Reading the interface between a minibinder and a DUF721 protein

The starting design is an 83-residue minibinder that lays two helices against its target, a DUF721 domain-containing protein from Acidobacteriota, or possibly one domain of it.

Target sequence: MKLADKIKEQLASEWFTEIYKNKIRSLRTRSYKMPIPEKENKTEIQHTLLGIELKVGKLRLSCPDLSTARYLQIFARLGINEVAIPYEITKISHCADELESSWQKTLLSLENEIKNINPKLKSKIKAELIRIIRDEVKQIGAGPKMPEFPQQTKQRKSS

Starting design: GKEEIIKILKQRIKQLIKQIIWLLGFFKDLIEDFIDYLKGKPKNPDKKLKDYIKDFINDYKRLIKTIIRLIITIILLKYVKNN

Predicted structure:
């Protein structure tokens, strides 16, 4: 059994994509595609006069609020460019917290499994874990796109 | 330079317009789910009336802030073009 597979099994229901599948995609969500590369990215959330920005490498993405920026940051850091976002604003921050906790537990499990092993192997297994997560999120999918808005005109309302 | 600033502001305006459309989509979703809740068929059985009200308020706040940012960005673009 590969070490990455062992770590995934140790996380069980707390595995990143189990949370994404069972606790996020089960909500009403809409897909969102970020114009970012599918690789591990350096990310930063910046508070500017004109709003909140999520920086992904050299790219800057305007975000409507901090909870959305935190949520998207988790995926952007892993190079996952198309994701489901729950519309329920009270859920976005909670979902971000759960996913970040899952990733930190994954890193802790990796550290425990390879204690006293060279750093090159740790980096290789981390990259494999990221690839597994990215592929699984892509397989689960981002779900439905934004809804088409109904047209609202004086004529329609006056009938 | 001036030309680069104009390009950045135009791109920001496009992003903000897309955000407004996106937030209106979420507002529509929230309304539909709230109607289902009032009919006794909530999509999320753990969600209480207080949670729906909080979501409505937060959606309204996000939408208004984004519209204000769009207006400010448009004003700034006009200023830079004229000076």
């Amino acid at each position: 059994m590969k070490l990455a597979d062992k770590i995934k099994e140790q996380l069980a229901s707390e595995w990143f994509t189990e949370i994404y599948k069972n606790k996020i995609r089960s909500l009403r969500t809409r897909s969102y595609k970020m114009p970012i590369p599918e690789k591990e990215n350096k990310t930063e959330i910046q508070h500017t006069l004109l709003g909140i920005e999520l920086k992904v490498g050299k790219l800057r993405l305007s975000c409507p609020d901090l909870s959305t920026a935190r949520y998207l940051q988790i995926f952007a850091r892993l190079g996952i460019n198309e994701v489901a976002i729950p519309y329920e604003i009270t859920k976005i921050s909670h979902c971000a917290d759960e996913l970040e906790s899952s990733w930190q537990k994954t890193l802790l499990s990796l550290e425990n499994e390879i204690k006293n092993i060279n750093p090159k192997l740790k980096s290789k297994i981390k990259a494999e874990l990221i690839r597994i997560i990215r592929d699984e999120v892509k397989q689960i999918g981002a779900g439905p796109k934004m809804p088409e808005f109904p047209q609202q005109t004086k004529q329609r309302k006056s009938s | 330079g001036k030309e680069e600033i104009i390009k950045i502001l135009k791109q920001r305006i496009k992003q903000l317009i897309k955000q407004i459309i996106w937030l209106l989509g979420f507002f529509k979703d929230l309304i539909e789910d709230f109607i289902d809740y009032l009919k006794g068929k909530p999509k999320n059985p753990d969600k209480k009336l207080k949670d729906y009200i909080k979501d409505f308020i937060n959606d309204y706040k996000r939408l208004i802030k984004t519209i204000i940012r769009l207006i400010i960005t448009i004003i700034l673009l006009k200023y830079v073009k004229n000076n």

The binder's first helix runs from the target's E53 and S62, across a largely nonpolar patch around P64, I85 and M146, to R28 and R30. Its second helix reaches the target's L50, D65, E88 and I89. All structures and binding outcomes here are predicted by computer, and none is measured.

Q: In the binder's first helix, D29 forms salt bridges with the target's R28 and R30 and rests against Y87. What does D29W do?

A: Computed binding goes down sharply, and the model finds no reliable placement for the binder. The large indole probably crowds this polar site. The starting design remains the running best.

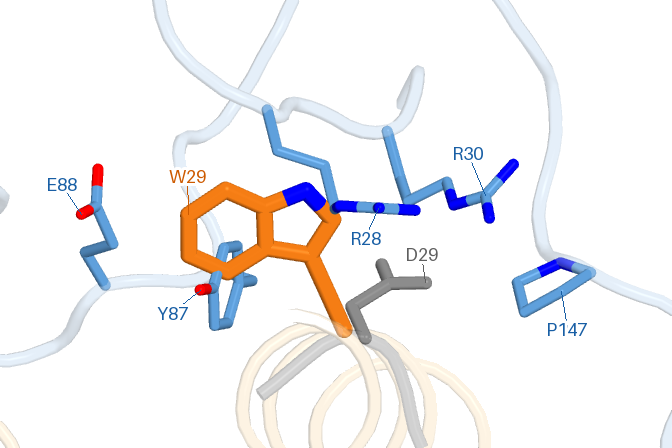
D29W laid onto the earlier pose near target R28, R30 and Y87, with the old side chain gray, the new one orange and target residues blue. Throughout, dashed lines are the polar contacts of just the one model drawn; a bond that most other predictions lack is treated as absent in the text.

Q: Binder I17, in the first helix, makes no lasting contact with the target. How does I17P fare?

A: This design is a better predicted binder and becomes the running best. P17 makes no lasting contact either, and binder Q19 stops packing against target S62. Proline usually disturbs a helix, and the contacts do not explain the gain.

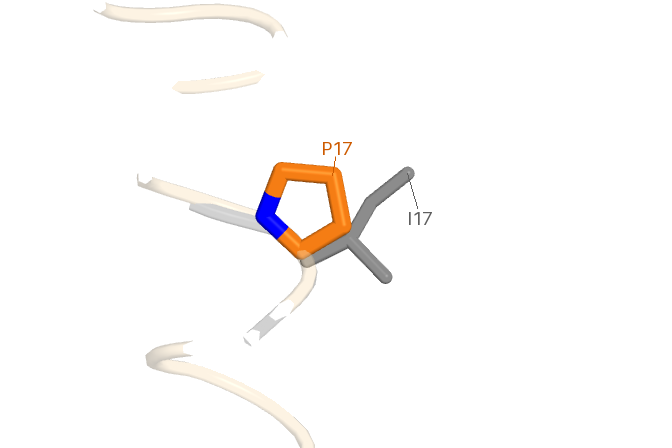
The I17P swap, with no target residue close enough to draw.

Q: Nearby, binder Q15 hydrogen-bonds to the target's backbone at R60 and S62. What follows from Q15R?

A: The swap is a predicted loss and is dropped. Arginine keeps the bond to R60 but not to S62, and binder R62 loses its hydrogen bond to target T68. Glutamine's amide, both donor and acceptor, probably suits this exposed strand better.

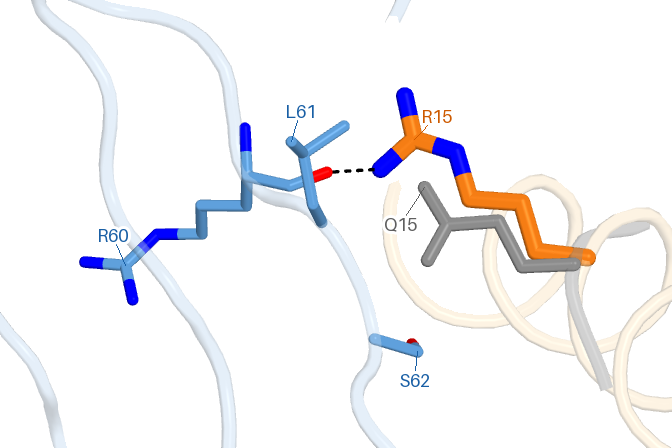
Q15R beside target R60, L61 and S62.

Q: In the second helix, binder D55 sits near the like-charged target E88. What happens with D55W?

A: The design is far less likely to bind, by the model, and has no dependable pose. Any relief from charge repulsion seems outweighed by tryptophan's bulk or the loss of a polar group. D55 stays.

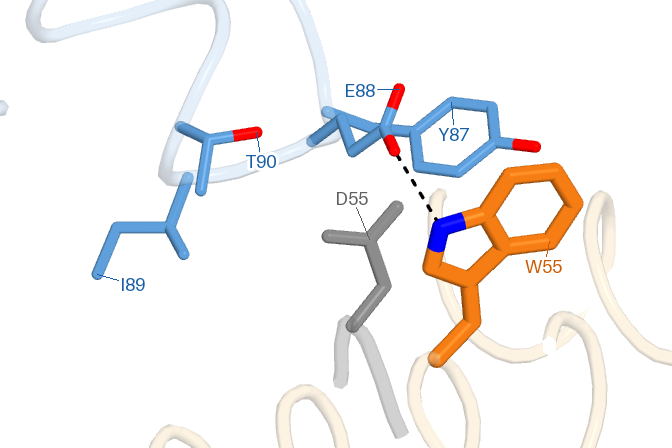
D55W near target Y87, E88, I89 and T90.

Q: Binder R62, in the second helix, pairs with target D65, hydrogen-bonds to T68 and lies against P64 and I89. What is the effect of R62Y?

A: It is predicted to destabilize the complex greatly, leaving the binder's position uncertain. A rigid, neutral ring presumably cannot replace a flexible chain that both packs and delivers a positive charge. R62 stays.

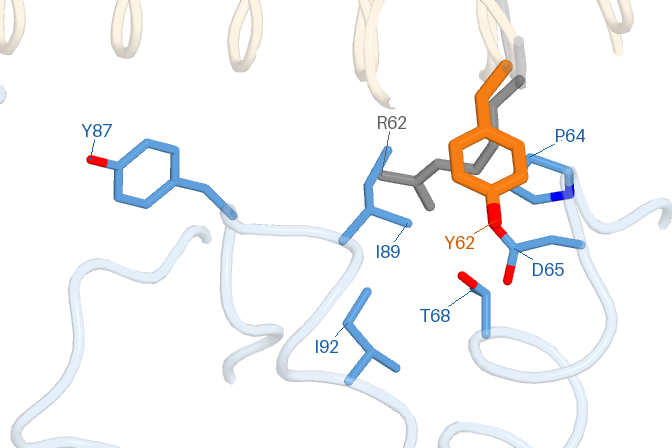
R62Y among target P64, D65, T68 and I89.

Q: Binder D29 still touches target Y87 and pairs with R28 and R30. How does D29F compare with the running best?

A: It is a poorer predicted binder and is set aside. The ring contacts target R30, Y87 and P147, and binder K43 now reaches R28, but the salt bridges from position 29 are gone. As with tryptophan, an aromatic seems ill suited here.

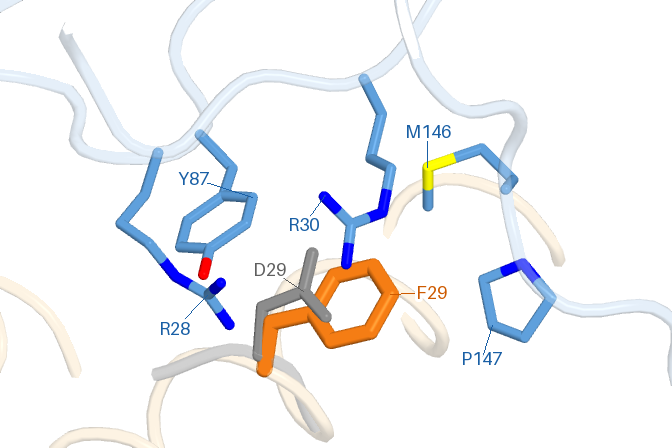
D29F near target R28, R30, Y87 and P147.

Q: Binder F26, in the first helix, nestles against target R30, I85, P86, Y87 and M146. What does F26L do?

A: The result is a large predicted loss, with no trustworthy pose. Leucine is also hydrophobic, but probably lacks the reach and flat face to cover this patch. F26 stays.

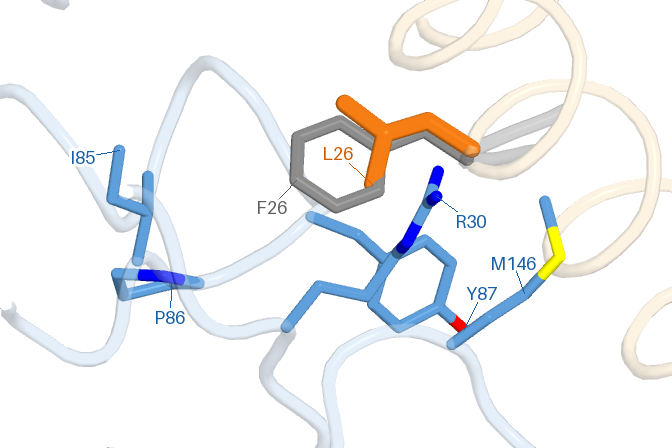
F26L among target R30, I85, P86, Y87 and M146.

Q: What about D29S, at the binder aspartate that bridges to target R28 and R30 beside Y87?

A: Computed binding goes up, and D29S joins I17P in the running best. Serine hydrogen-bonds to R30 and still touches Y87. Binder K28 and K43 gain contacts with target P147 and R28 respectively, while binder F26 loses R30 and binder E32 loses its bridge to R28. Taken with the aromatic swaps, this suggests that being small and polar matters more here than being charged.

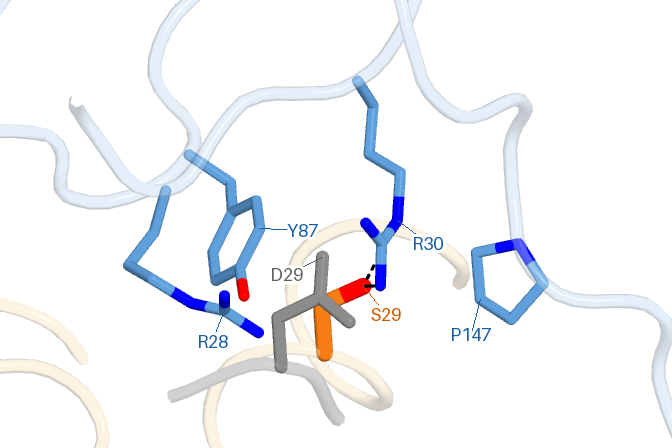
D29S near target R28, R30, Y87 and P147.

Q: Binder Q19, in the first helix, hydrogen-bonds to target S62, backbone included, and touches C63 and P64. How does Q19D fare?

A: By the model, binding becomes much less likely, and no credible pose emerges. Aspartate is shorter and cannot donate a hydrogen bond, so it probably fails to engage the strand. Q19 stays.

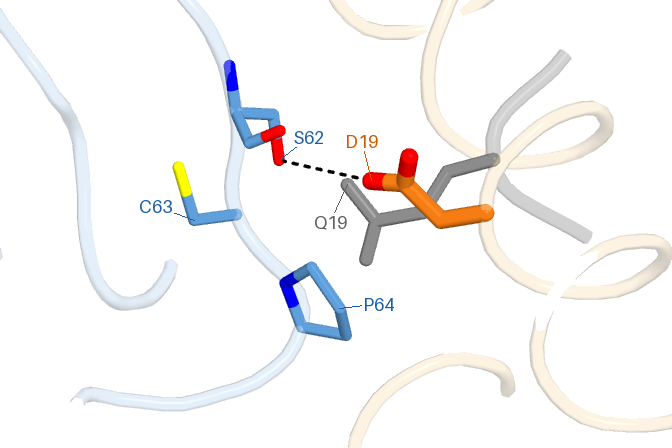
Q19D beside target S62, C63 and P64.

Q: From the loop between the helices, binder K47 forms a salt bridge with target E88. What follows from K47A?

A: This is a much poorer predicted binder, so K47 stays. Alanine has no lasting target contact, and new packing between binder D33 and target R28 does not compensate. The lysine likely matters because it balances E88, which also lies near the binder's acidic D55.

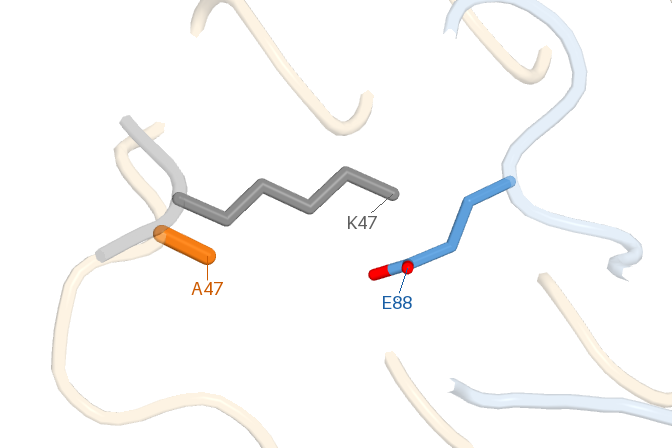
K47A near target E88.

Q: Binder R62 still engages target P64, D65, T68 and I89. What does R62Y do now that S29 is present?

A: Computed binding again falls steeply, with no reliable pose, and the swap is discarded. The preference for arginine appears to hold in both backgrounds.

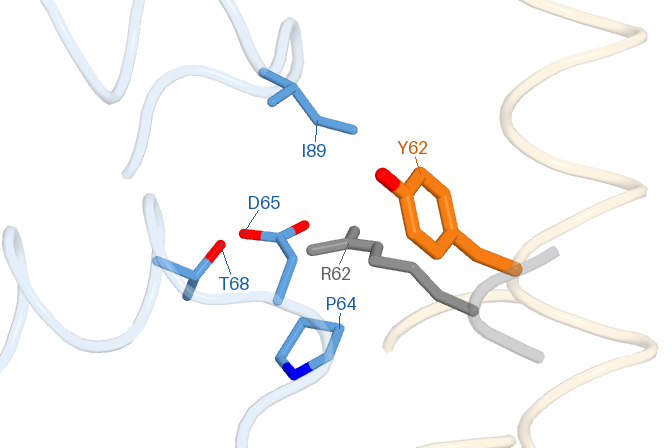
R62Y near target P64, D65, T68 and I89.

Q: Early in the first helix, binder I8 has no persistent target contact. What happens with I8W?

A: The swap is predicted to stabilize the complex and joins I17P and D29S in the running best. Tryptophan lies against target T48, L50 and E53 and hydrogen-bonds to E53. Binder R12 gains hydrogen bonds to the target's R60 backbone and S62, and Q15 gains one to S62 as Q19 loses one. The long indole probably extends the interface to a surface isoleucine could not reach.

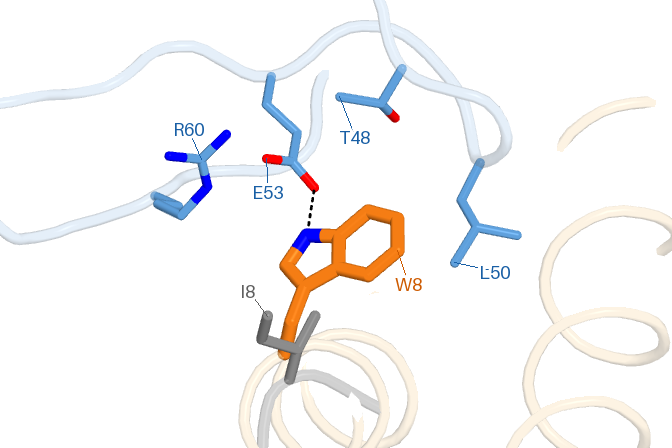
I8W near target T48, L50, E53 and R60.

Q: Binder D59, in the second helix, rests on target I89. What is the effect of D59L?

A: It brings a large predicted loss and is dropped. Leucine still touches I89, while hydrogen bonds from binder R12, Q15 and Q19 to the target's R60–S62 strand are lost or rearranged. The local contact does not explain the result, though aspartate may help position the neighboring binder R62.

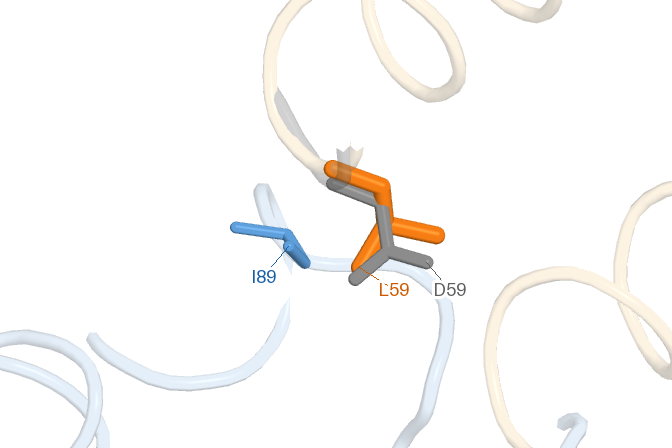
D59L beside target I89.

Q: In the first helix, binder D33 bridges to target R28 and both packs against and hydrogen-bonds to Y87. How does D33E fare?

A: The design is far less likely to bind, by the model, so D33 stays. Glutamate keeps the R28 bridge but loses Y87 and comes near the negative target E88. Binder R12 also shifts from target E53, R60 and S62 toward L50. The extra length probably misplaces the carboxylate.

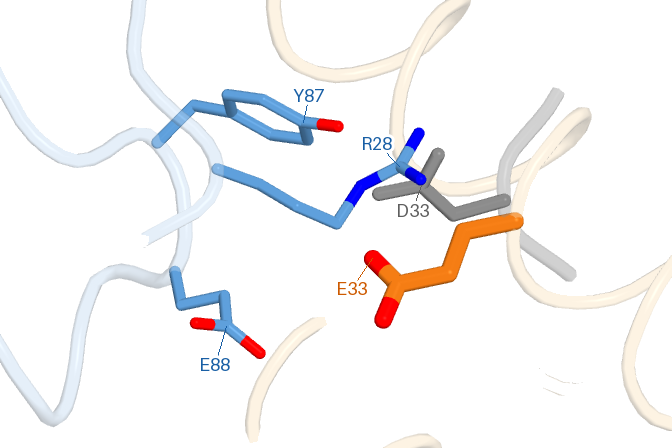
D33E near target R28, Y87 and E88.

Q: And what of D33N, at the same binder aspartate between target R28 and Y87?

A: Computed binding drops heavily, and the running best is unchanged. Asparagine touches R28 without a salt bridge and loses Y87. Binder R12 again shifts toward target L50, and binder N44 loses its hydrogen bond to target E88. Together, the two swaps suggest that this site needs both aspartate's length and its charge.

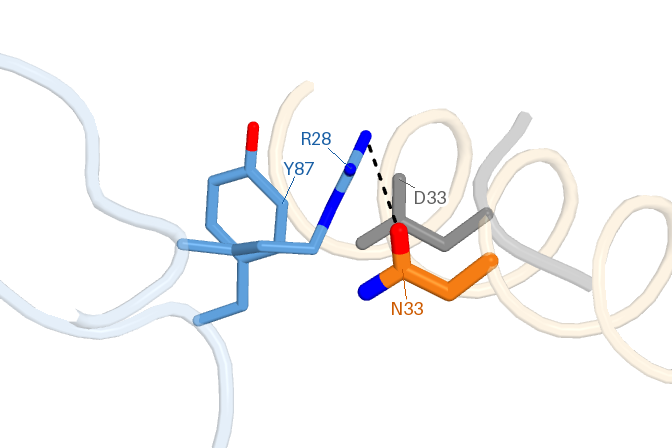
D33N near target R28 and Y87.

Q: Binder L30, in the first helix, leans on target Y87. What does L30A do?

A: It is a poorer predicted binder and is not kept. Alanine still touches Y87, but probably covers less of the ring. Binder R12 gives up packing on target E53 and its bond to R60, while it and binder L76 gain contacts with target L50.

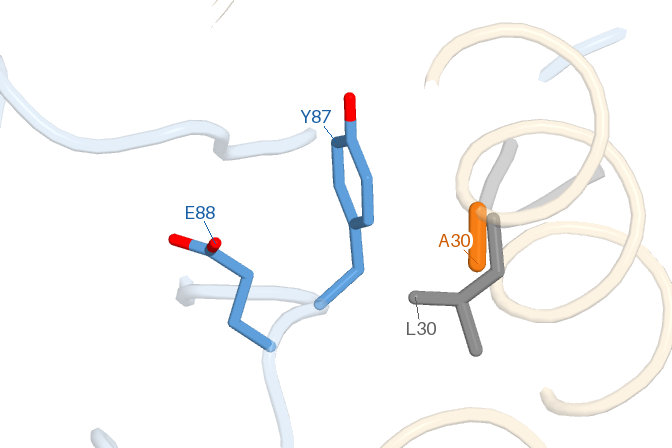
L30A near target Y87 and E88.

The best design overall carries I8W, I17P and D29S. It is a far better predicted binder than the start, and its interface is modelled with confidence.

Final design: GKEEIIKWLKQRIKQLPKQIIWLLGFFKSLIEDFIDYLKGKPKNPDKKLKDYIKDFINDYKRLIKTIIRLIITIILLKYVKNN

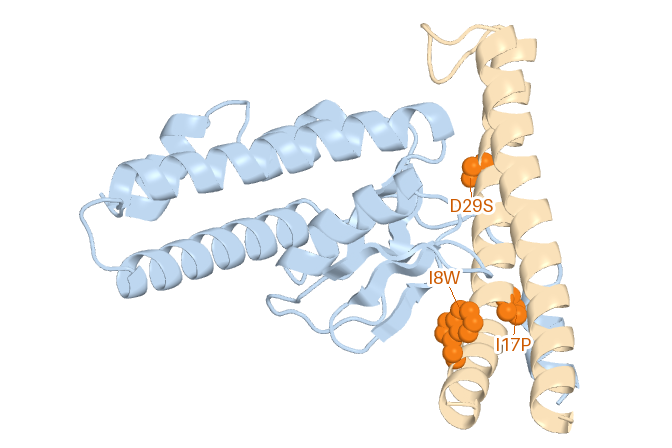
The whole final complex, with the target pale blue, the binder pale orange and the side chains that differ from the start as orange spheres.

The predictions favor a binder with an aromatic center and closely fitted polar groups around it. Binder F26 covers the target's I85–Y87 patch with support from L30, and W22 lies across P64 and I85, though it was never swapped. Tryptophan at binder position 8 adds contact around target L50 and E53. The target's R60–S62 strand favors glutamines at binder positions 15 and 19, alongside R12.

Among the charged partners, the model prefers binder D33 for target R28 and Y87, K47 for target E88, and R62 for target D65. Position 29 does best with a small polar serine, while the benefit of P17 remains unexplained. The predictions argue against aromatics at binder positions 29, 55 and 62, leucine at 59, smaller side chains at 26 and 30, and even conservative changes to D33.